Q: What are we looking at, and how does the starting design sit on its target?
Target, an OmpH family outer membrane protein from Bacteroidota: MKKVFGILLFAALLFTAQDGFAQSFKTGHINRDDIIMALPDYDTAMKQYNAFGQELTNALELMQVEYNNKLDQYVKDSKTLTDLVKANKEQELADMQNRINNFQQQAQVQLQEKQAELLNPIIEKVTTAINDVAKEGGYVYIYDVRTLVYVDTVKSTDIAPLVKSKLGIKE
Starting binder, a 65-residue minibinder: NDFDKILARSAVRNTLKVAKAEAGDDPDDEEYREILEEVRAELLEEYSDVMSEDEFDEIFDKVTS

Backbone model:
């Protein structure tokens, strides 16, 4: 009776130790940016982003050329102008410069918004695929390798091949 | 970025245009040349983060030619 009880208690301790070890953490890793950049959607998004950026750049350049031409004419004429006419032309140049500065500030904001608009659906698609692979494989954590100083490639699984397969990306 | 480079090029060009006009616009005058070299040095330092020396020298040469 006492010897059998000691054997069962010792066996119970062994089972709890194994269960705890086996239930710790299944981990994987992936470079998420590599997956995003591998999608055809990304190429389309980058083309649209670059075209939008070029449109804003062209508009800013035209505003600067107009300002530069007005300044050049003012510099040529200023010594022969009355003080009132000079003041009016200087005000016009200041107003043009304010519009240019405001346009540049708004253009920076619109570029950031355009980038998010184009990339967020792609990021969401890739994140969903990662979550699906992780759930199917019983992973507790999937790490982005760009945030890791070190990864053990035997103990941690690179899930990139599975995620690419789920997204239809050929290797 | 592209916007900052556009604004910097125009700021450098326009500063040089005004400085040239105010200094008397006489390339044979030593004081004129000294003023423009001082303005050149200040602008190079101020805009070094967004403009290479080669890009700056292109603008400088166009304004002073």
């Amino acid at each position: 009776m006492k010897k059998v009880f000691g054997i069962l208690l010792f066996a119970a301790l062994l089972f709890t130790a194994q269960d705890g070890f086996a239930q710790s953490f299944k981990t994987g890793h992936i470079n998420r940016d590599d997956i995003i950049m591998a999608l055809p959607d990304y190429d389309t998004a980058m083309k649209q982003y670059n075209a939008f950026g070029q449109e804003l750049t062209n508009a800013l350049e035209l505003m600067q050329v107009e300002y530069n031409n007005k300044l050049d004419q003012y510099v040529k004429d200023s010594k022969t102008l009355t003080d009132l006419v000079k003041a009016n032309k200087e005000q016009e140049l200041a107003d043009m410069q304010n519009r240019i500065n405001n346009f540049q500030q708004q253009a920076q904001v619109q570029l950031q918004e355009k980038q998010a608009e184009l990339l967020n659906p792609i990021i969401e698609k890739v994140t969903t695929a990662i979550n699906d692979v992780a759930k199917e494989g019983g992973y507790v954590y999937i790490y982005d390798v760009r945030t890791l100083v070190y990864v053990d490639t035997v103990k941690s699984t690179d899930i990139a091949p599975l995620v690419k397969s789920k997204l239809g990306i050929k290797e | 970025n592209d916007f900052d480079k556009i604004l910097a090029r125009s700021a450098v060009r326009n500063t040089l245009k005004v400085a040239k006009a105010e200094a008397g616009d006489d390339p044979d005058d030593e004081e004129y040349r000294e003023i423009l070299e001082e303005v050149r040095a200040e602008l190079l330092e101020e805009y070094s983060d967004v403009m290479s020396e080669d890009e700056f020298d292109e603008i400088f040469d166009k304004v002073t030619s």

A: The binder lays its first helix across two helical stretches of the target, roughly residues 56–79 and 97–111. Poses and verdicts alike are computed here, not measured, so whether any of these designs really binds is unknown.

In the starting model, the binder's F3 has the widest reach, touching the target's L56, T57, L60, Q104, A107, Q108 and L111. I6 and L7 continue the greasy strip around the target's L60. Further along, the chemistry turns polar: the binder's S10 hydrogen-bonds to the target's Q64, N14 hydrogen-bonds to N68 while resting against L71, and R13 forms a salt bridge with D72. N1, in the loop before the helix, hydrogen-bonds to Q108.

Q: Take F3L/K17I first. Both changes are on the first helix. What happens?

A: The double mutant is predicted to impair binding, by a plain margin, so the starting design remains the running best. At position 3, leucine keeps the target's T57, L60, A107 and Q108 but loses L56, Q104 and L111. Position 17 has only a marginal contact with D72 before the change, and isoleucine adds an equally marginal one with V75. The binder's D4 gains a hydrogen bond to Q104, which evidently doesn't compensate. The smaller side chain at position 3 may cost some greasy contact, but the pairing leaves each change's share unknown.

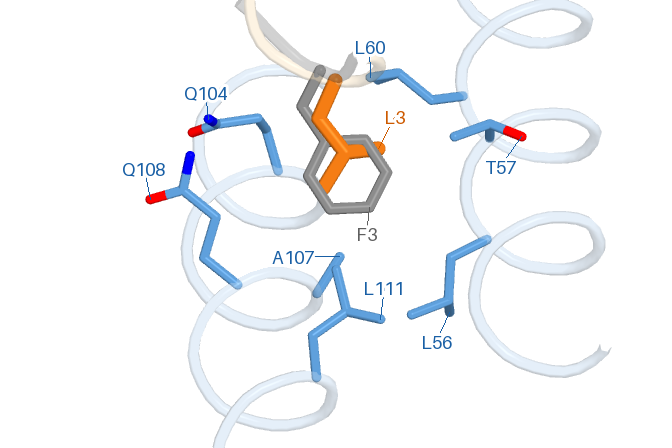
The binder's F3L change, with the old side chain in gray, the new one in orange and the target's L56, T57, L60, Q104, A107, Q108 and L111 in blue. These views use one predicted model apiece and draw its polar contacts as dashes; the description keeps to bonds found in a majority of the models.

Q: What about S10L/N14Q, again on the starting design?

A: This mutant is predicted to diminish binding by a large margin, and neither change is kept. In the running best, S10 hydrogen-bonds to the target's Q64, and N14 pairs with N68 and touches L71. With both replaced, the model no longer offers a trustworthy placement, so there are no new contacts to read. Leucine can't hydrogen-bond through its side chain, which may hurt opposite Q64. The longer amide at position 14 could matter as well, and the two effects can't be separated.

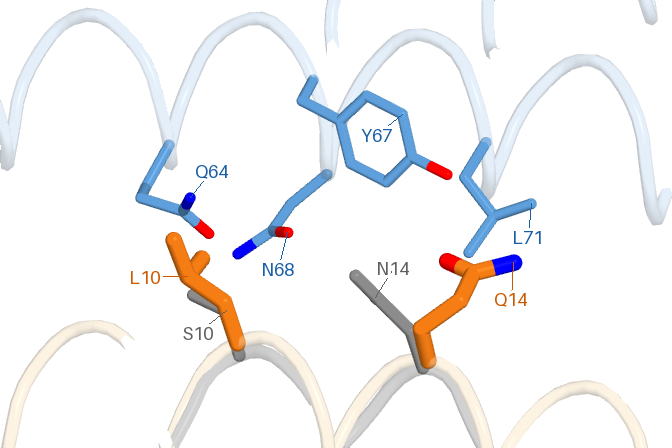
The binder's S10L and N14Q changes laid onto the earlier design's pose, with the target's Q64, Y67, N68 and L71.

Q: And R13L, a single change?

A: It is predicted to destabilize the complex severely, so R13 stays. The arginine rests on the target's N68 and forms a salt bridge with D72; with leucine there, the predicted pose is too uncertain to interpret. Since this change stands alone, the inference is fairly direct: leucine has no charge with which to answer the target's acidic D72.

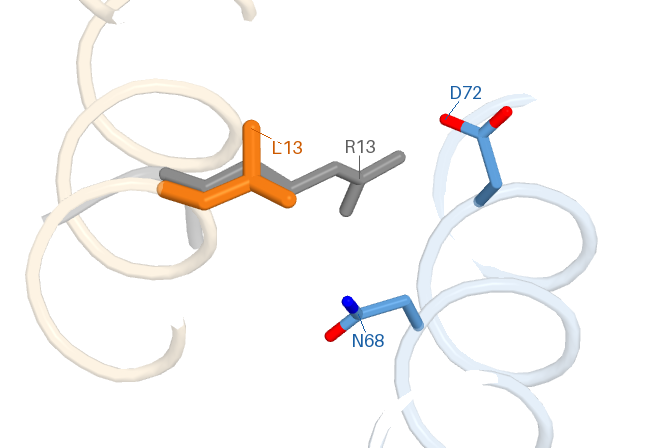
The binder's R13L change beside the target's N68 and D72.

Q: Now four changes together: F3Y/I6A/R13S/N14R. How does that mutant fare?

A: It is predicted to be strongly deleterious, and the running best is unchanged. The four replaced residues supply much of the interface: F3 and I6 cover the greasy ground around the target's L60, R13 holds D72, and N14 pairs with N68. No dependable arrangement comes out of the model once all four differ. Cutting isoleucine down to alanine and removing arginine's charge are both plausible costs, though no single change can be blamed.

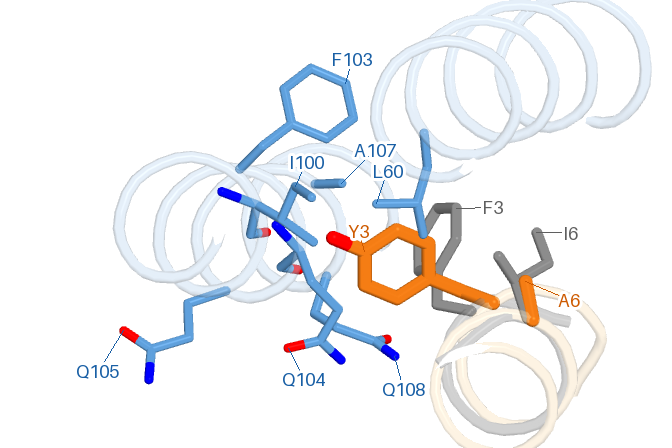
The binder's F3Y and I6A changes laid onto the earlier design's pose, near the target's L60, I100, F103, Q104, Q105, A107 and Q108.

Q: D2R/N14Y leaves the greasy positions alone. What is the verdict?

A: The mutant is predicted to impair binding, again by a wide margin, and is set aside. D2 has only a fleeting contact with the target's T57, whereas N14 hydrogen-bonds to N68 and lies against L71. The changed binder has no reliably predicted position. Tyrosine is much bulkier than asparagine and may not fit where N14 sits, but the reversal of charge at position 2 comes with it, so this remains a guess.

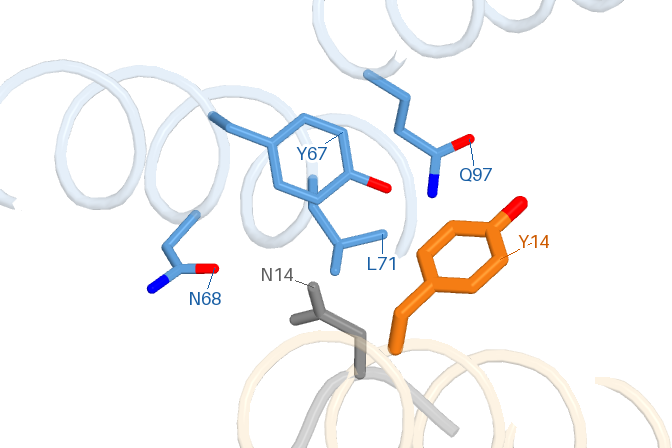
The binder's N14Y change, with the target's Y67, N68, L71 and Q97.

Q: Next is L7F alone, one greasy side chain for another.

A: It is predicted to diminish binding greatly, and L7 is retained. The leucine touches the target's L60 and Q104. With phenylalanine, the model loses confidence in where the binder sits. As nothing else changes, the side chain itself is responsible in the prediction: a bulky, rigid aromatic ring may be too much for this spot, even though it is greasy.

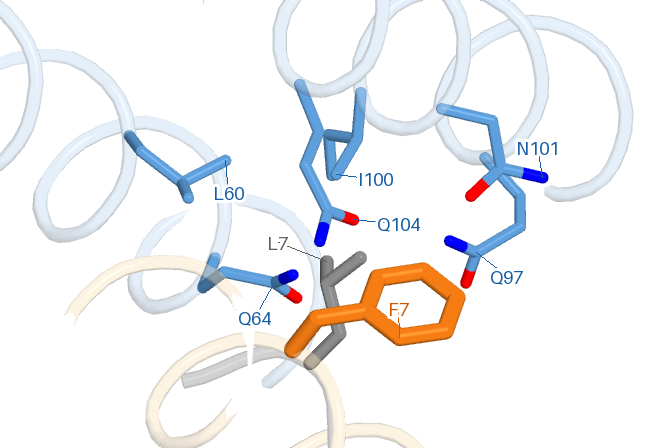
The binder's L7F change, with the target's L60, Q64, Q97, I100, N101 and Q104.

Q: I6L/R13K looks conservative, keeping a greasy residue and a positive charge. Does it hold?

A: No, it is predicted to be deleterious, and heavily so; the starting design still stands. I6 touches the target's L60, E61 and Q64, and R13 has its salt bridge with D72 and its contact with N68. The mutant's placement is left unresolved. The contacts don't explain why such mild changes should cost so much, and the pairing hides which one matters more.

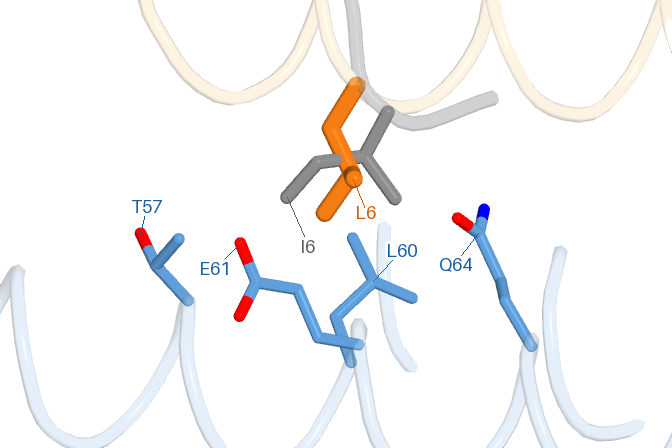
The binder's I6L change, with the target's T57, L60, E61 and Q64.

Q: How about F3A/L7M/S10R/R13M?

A: This mutant is predicted to destabilize the complex by a large margin, and none of its changes is carried forward. It alters the broad F3 contact, the L7 contact with the target's L60 and Q104, the S10 hydrogen bond to Q64 and the R13 salt bridge with D72. What replaces them can't be read, because the modelled pose isn't reliable. Alanine at position 3 gives up most of a large greasy surface, a likely contributor among four candidates.

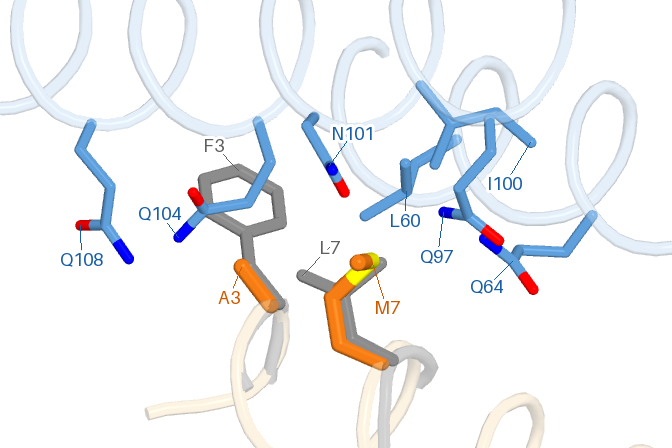
The binder's F3A and L7M changes laid onto the earlier design's pose, with the target's L60, Q64, Q97, I100, N101, Q104 and Q108.

Q: Then what does L7M do by itself on the starting design?

A: Alone, L7M is predicted to improve binding plainly, and it becomes part of the running best. The old leucine meets the target's L60 and Q104; methionine meets those and also I100 and N101. Nearby, the binder's D4 gains hydrogen bonds to Q104 and Q108, and N14 now touches Y67, while F3 lets go of Q104. Methionine's longer, flexible, greasy chain probably lets it reach more of the target.

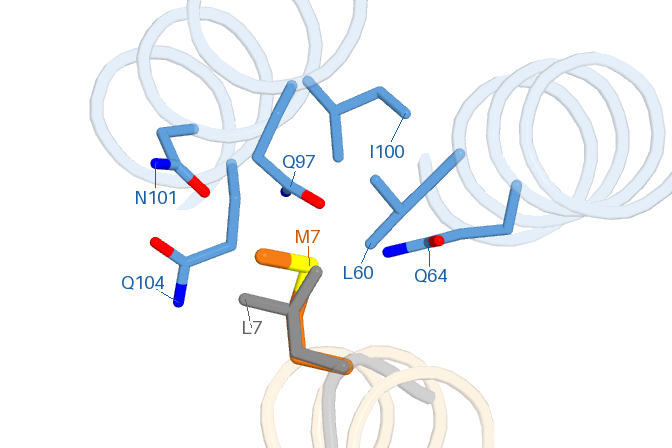
The binder's L7M change, with the target's L60, Q64, Q97, I100, N101 and Q104.

Q: With M7 in place, what of D4N/S10N/L16I/D57N? The last of these is out on the third helix.

A: The mutant is predicted to boost binding, a plain gain, and all four changes join the running best. N10 still rests on the target's Q64 but trades its hydrogen bond there for one to N68. N4 keeps the bond to Q104 and loses the one to Q108. Positions 16 and 57 have no steady contact with the target before or after, while the binder's K17 now settles against D72. Asparagine's polar amide seems well matched to the target's own amides, though credit can't be divided among the four.

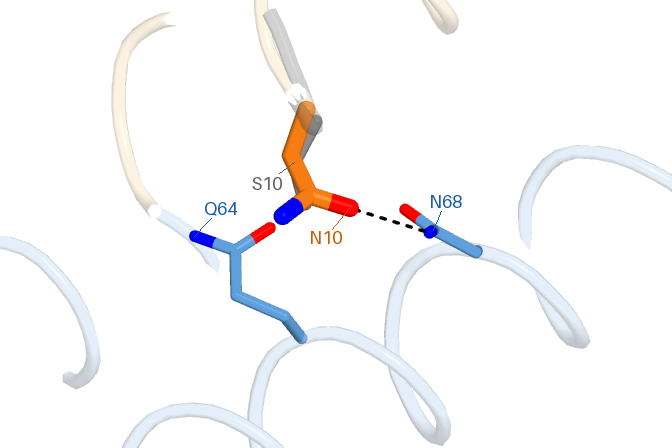
The binder's S10N change, with the target's Q64 and N68.

Q: Next comes N1R/N4D/N14Q/A21V on that new running best.

A: It is predicted to impair binding by a wide margin, and all four changes are dropped. Beforehand, N4 hydrogen-bonds to the target's Q104, and N14 bonds to N68 while touching Y67 and L71; N1 and A21 have only slight contacts. Afterwards, the model can't place the binder with confidence. N4D merely restores the aspartate of the earlier designs, so it seems unlikely to account for the whole loss, but the contacts don't settle what does.

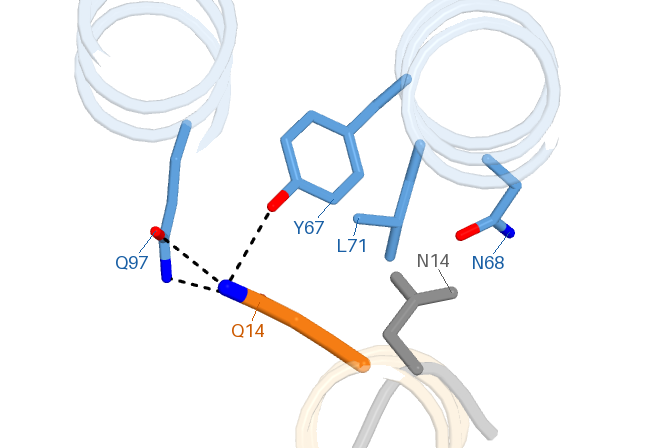
The binder's N14Q change, with the target's Y67, N68, L71 and Q97.

Q: Try F3L again, this time as F3L/P27L. What does the prediction say now?

A: The mutant is predicted to stabilize the complex, with a plain improvement, and both changes are carried forward. L3 covers the target's T57, L60, A107 and Q108, giving up F3's contacts with L56 and L111. P27, in a loop, has no steady contact with the target, and neither does L27. Elsewhere, the binder's R9 forms a salt bridge with E61, and K17 reaches V75. Those gains may outweigh the smaller footprint at position 3. F3L fell short beside K17I on the starting design, so its value may depend on its surroundings.

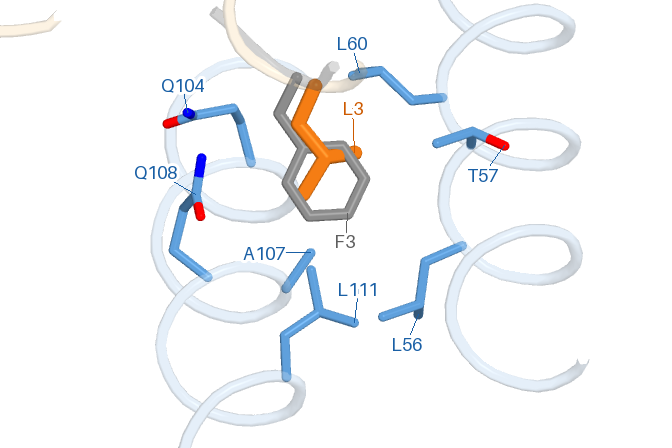
The binder's F3L change, with the target's L56, T57, L60, Q104, A107, Q108 and L111.

Q: From there, what about L3K/I6F?

A: It is predicted to be deleterious by a large margin, and L3 and I6 remain. L3 lies on the target's T57, L60, A107 and Q108, and I6 on T57, L60 and E61. The mutant yields no settled pose. Lysine would bring a charge into a largely greasy contact, a plausible cause, although the larger aromatic at position 6 changes at the same time.

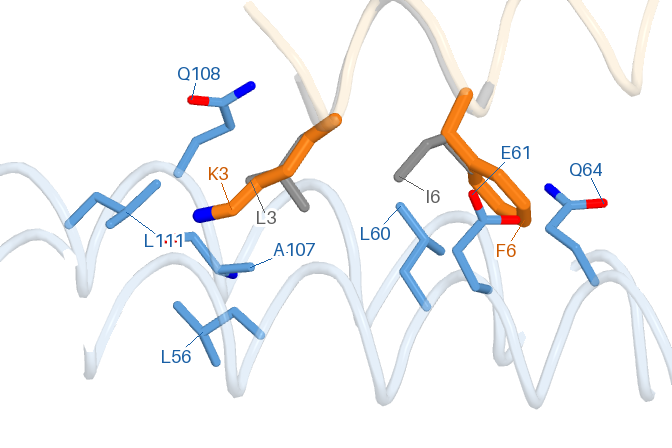
The binder's L3K and I6F changes laid onto the earlier design's pose, with the target's L56, L60, E61, Q64, A107, Q108 and L111.

Q: And I6Y/V18T?

A: This one is predicted to destabilize the complex greatly, so the running best holds. I6 contacts the target's T57, L60 and E61, while V18 touches L71. After the changes, the modelled position is too doubtful to compare. Both new side chains carry a polar hydroxyl where a purely greasy one had been, which may weaken the contacts with L60 and L71; the test doesn't tell the two apart.

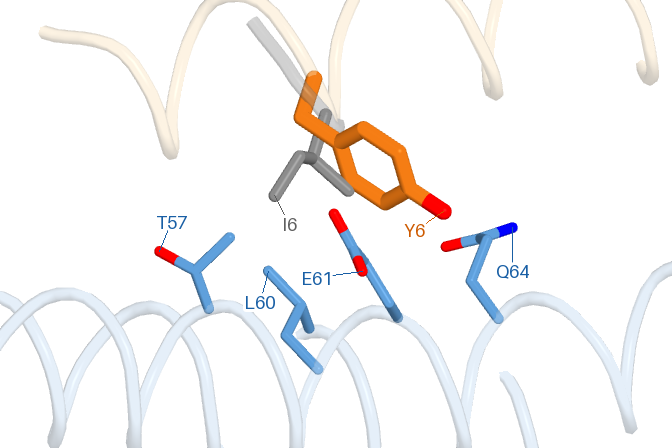
The binder's I6Y change, with the target's T57, L60, E61 and Q64.

Q: D2N/L3V/K17L/D25L spreads its changes from the start of the first helix to the loop after it. What is the outcome?

A: The mutant is predicted to diminish binding severely, and nothing is kept. L3 and K17 are the substantial contacts here: K17 touches the target's D72 and V75 and has a salt bridge with D72. D2 and D25 only graze T57 and K79. The model finds no convincing pose for the new version. Replacing lysine with leucine removes a positive charge facing acidic D72, one likely cost among several possible ones.

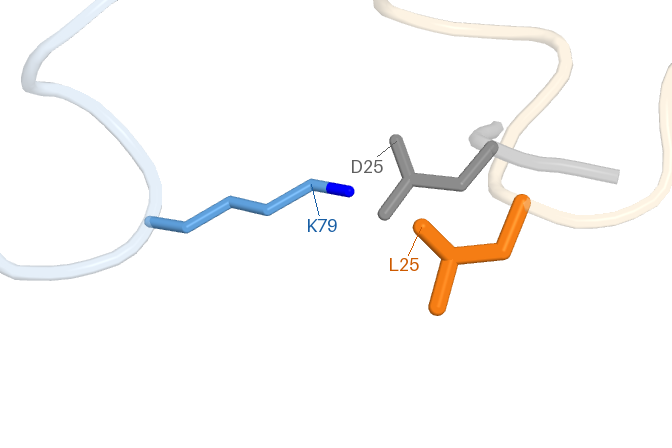
The binder's D25L change laid onto the earlier design's pose, with the target's K79.

Q: What does L3E do on its own?

A: It is predicted to impair binding, plainly but not drastically, and L3 stays. The pose remains readable: glutamate touches only the target's L60, losing T57, A107 and Q108, and the neighboring N4 loses its hydrogen bond to Q108. A charged side chain is probably a poor partner for the greasy part of this surface.

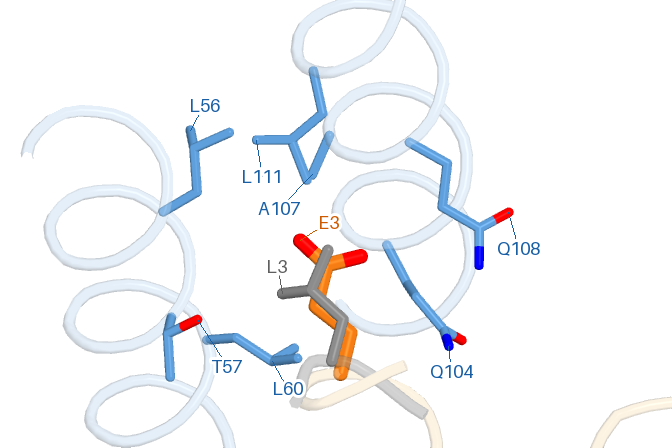
The binder's L3E change, with the target's L56, T57, L60, Q104, A107, Q108 and L111.

Q: R13H is another single change. Does histidine serve?

A: Not by this prediction: R13H is predicted to be highly deleterious, and arginine is kept. R13 rests on the target's N68 and forms a salt bridge with D72, while H13 keeps no lasting contact with the target at all. Histidine is shorter and usually only weakly charged, so it is likely a poor stand-in opposite D72.

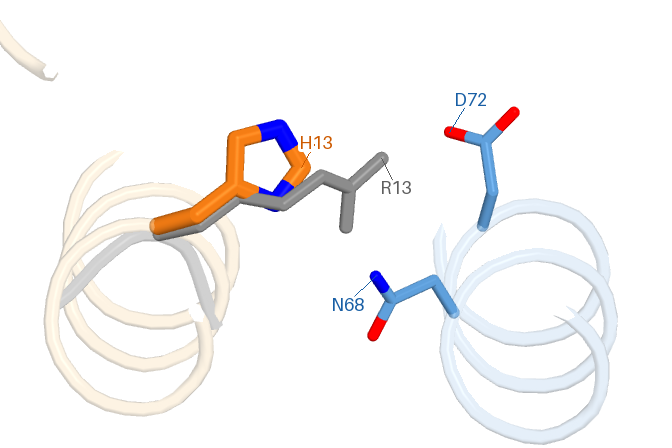
The binder's R13H change, with the target's N68 and D72.

Q: Now L3Y/N4L/M7D/N10H?

A: The mutant is predicted to impair binding by a very wide margin, and it is discarded. It replaces the greasy contacts of L3 and M7, N4's hydrogen bonds to the target's Q104 and Q108, and N10's hydrogen bond to N68. The model can't commit to a position for the result. Aspartate at position 7 would put a charge beside L60 and I100, a reasonable suspect, but four changes arrive together.

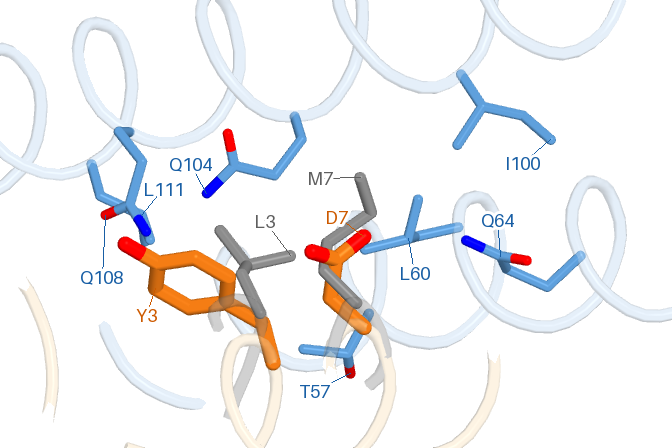
The binder's L3Y and M7D changes laid onto the earlier design's pose, with the target's T57, L60, Q64, I100, Q104, Q108 and L111.

Q: And R9N/N14T?

A: It is predicted to destabilize the complex strongly, so R9 and N14 stay. N9 has no steady contact where R9 had a salt bridge with the target's E61. T14 still touches Y67 and L71 but no longer hydrogen-bonds to N68. The disturbance spreads: R13 loses both N68 and its salt bridge with D72, and K17 swaps V75 for L71. Losing the charge at position 9 probably contributes, though the threonine can't be cleared.

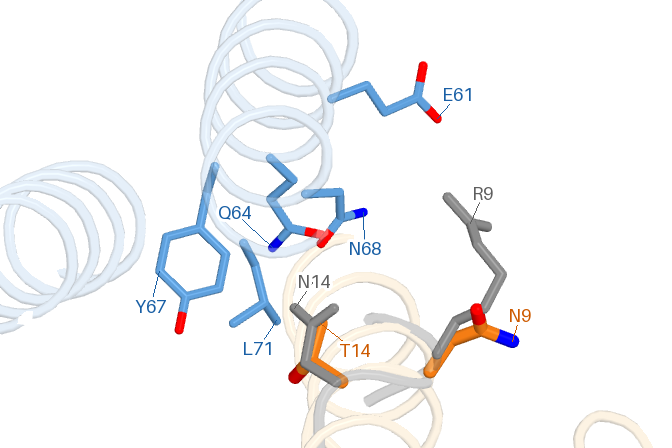
The binder's R9N and N14T changes, with the target's E61, Q64, Y67, N68 and L71.

Q: Which design stands at the end?

A: The running best from F3L/P27L is the overall best. It differs from the start by F3L, D4N, L7M, S10N, L16I, P27L and D57N, and is predicted to bind far better than the starting design, with a confidently modelled interface.
Final binder: NDLNKIMARNAVRNTIKVAKAEAGDDLDDEEYREILEEVRAELLEEYSDVMSEDEFNEIFDKVTS

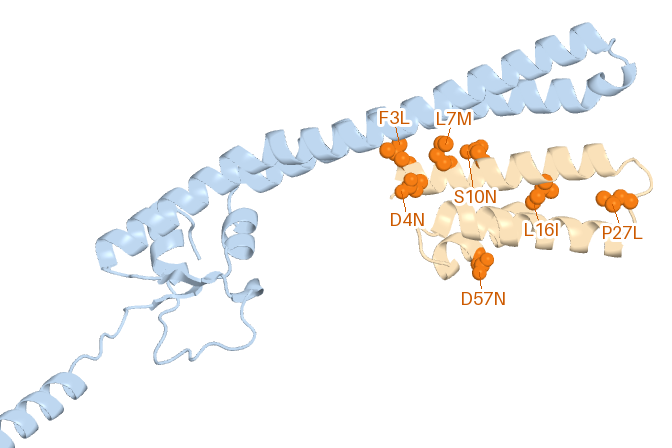
The whole final complex, with the target in pale blue, the binder in pale orange and the side chains that differ from the start as orange spheres.

Q: So what does this target want from a binder?

A: The predictions favor a first helix with a greasy end and a polar, positively charged stretch.

At the greasy end, positions 3, 6 and 7 gather around the target's L60. Position 3 favors a greasy side chain: leucine is in the best design, phenylalanine also served earlier, and glutamate alone is worse. Position 7 gives the clearest lesson, since methionine improves on leucine by itself while phenylalanine alone fails badly. At position 6, keep isoleucine; alanine, leucine, phenylalanine and tyrosine all appear in failed mutants, though always with other changes.

Among these sit the polar positions. Asparagine at 4 and 10 suits the target's Q104, Q108, Q64 and N68, though both arrived in a group of four changes. Asparagine at 14 bonds to N68 and touches Y67 and L71; every mutant that replaces it does far worse, but never with that change alone.

For charge, position 13 most clearly wants arginine facing the target's D72, as leucine and histidine each fail alone. Lysine there is untested by itself. R9 opposite E61 and K17 opposite D72 look worth keeping, with less certainty, because their replacements came in combinations.

What to avoid, then, is charge in the greasy patch, an aromatic ring at position 7, and the loss of arginine at position 13. It is also wise to retest a change when its surroundings differ, as F3L shows.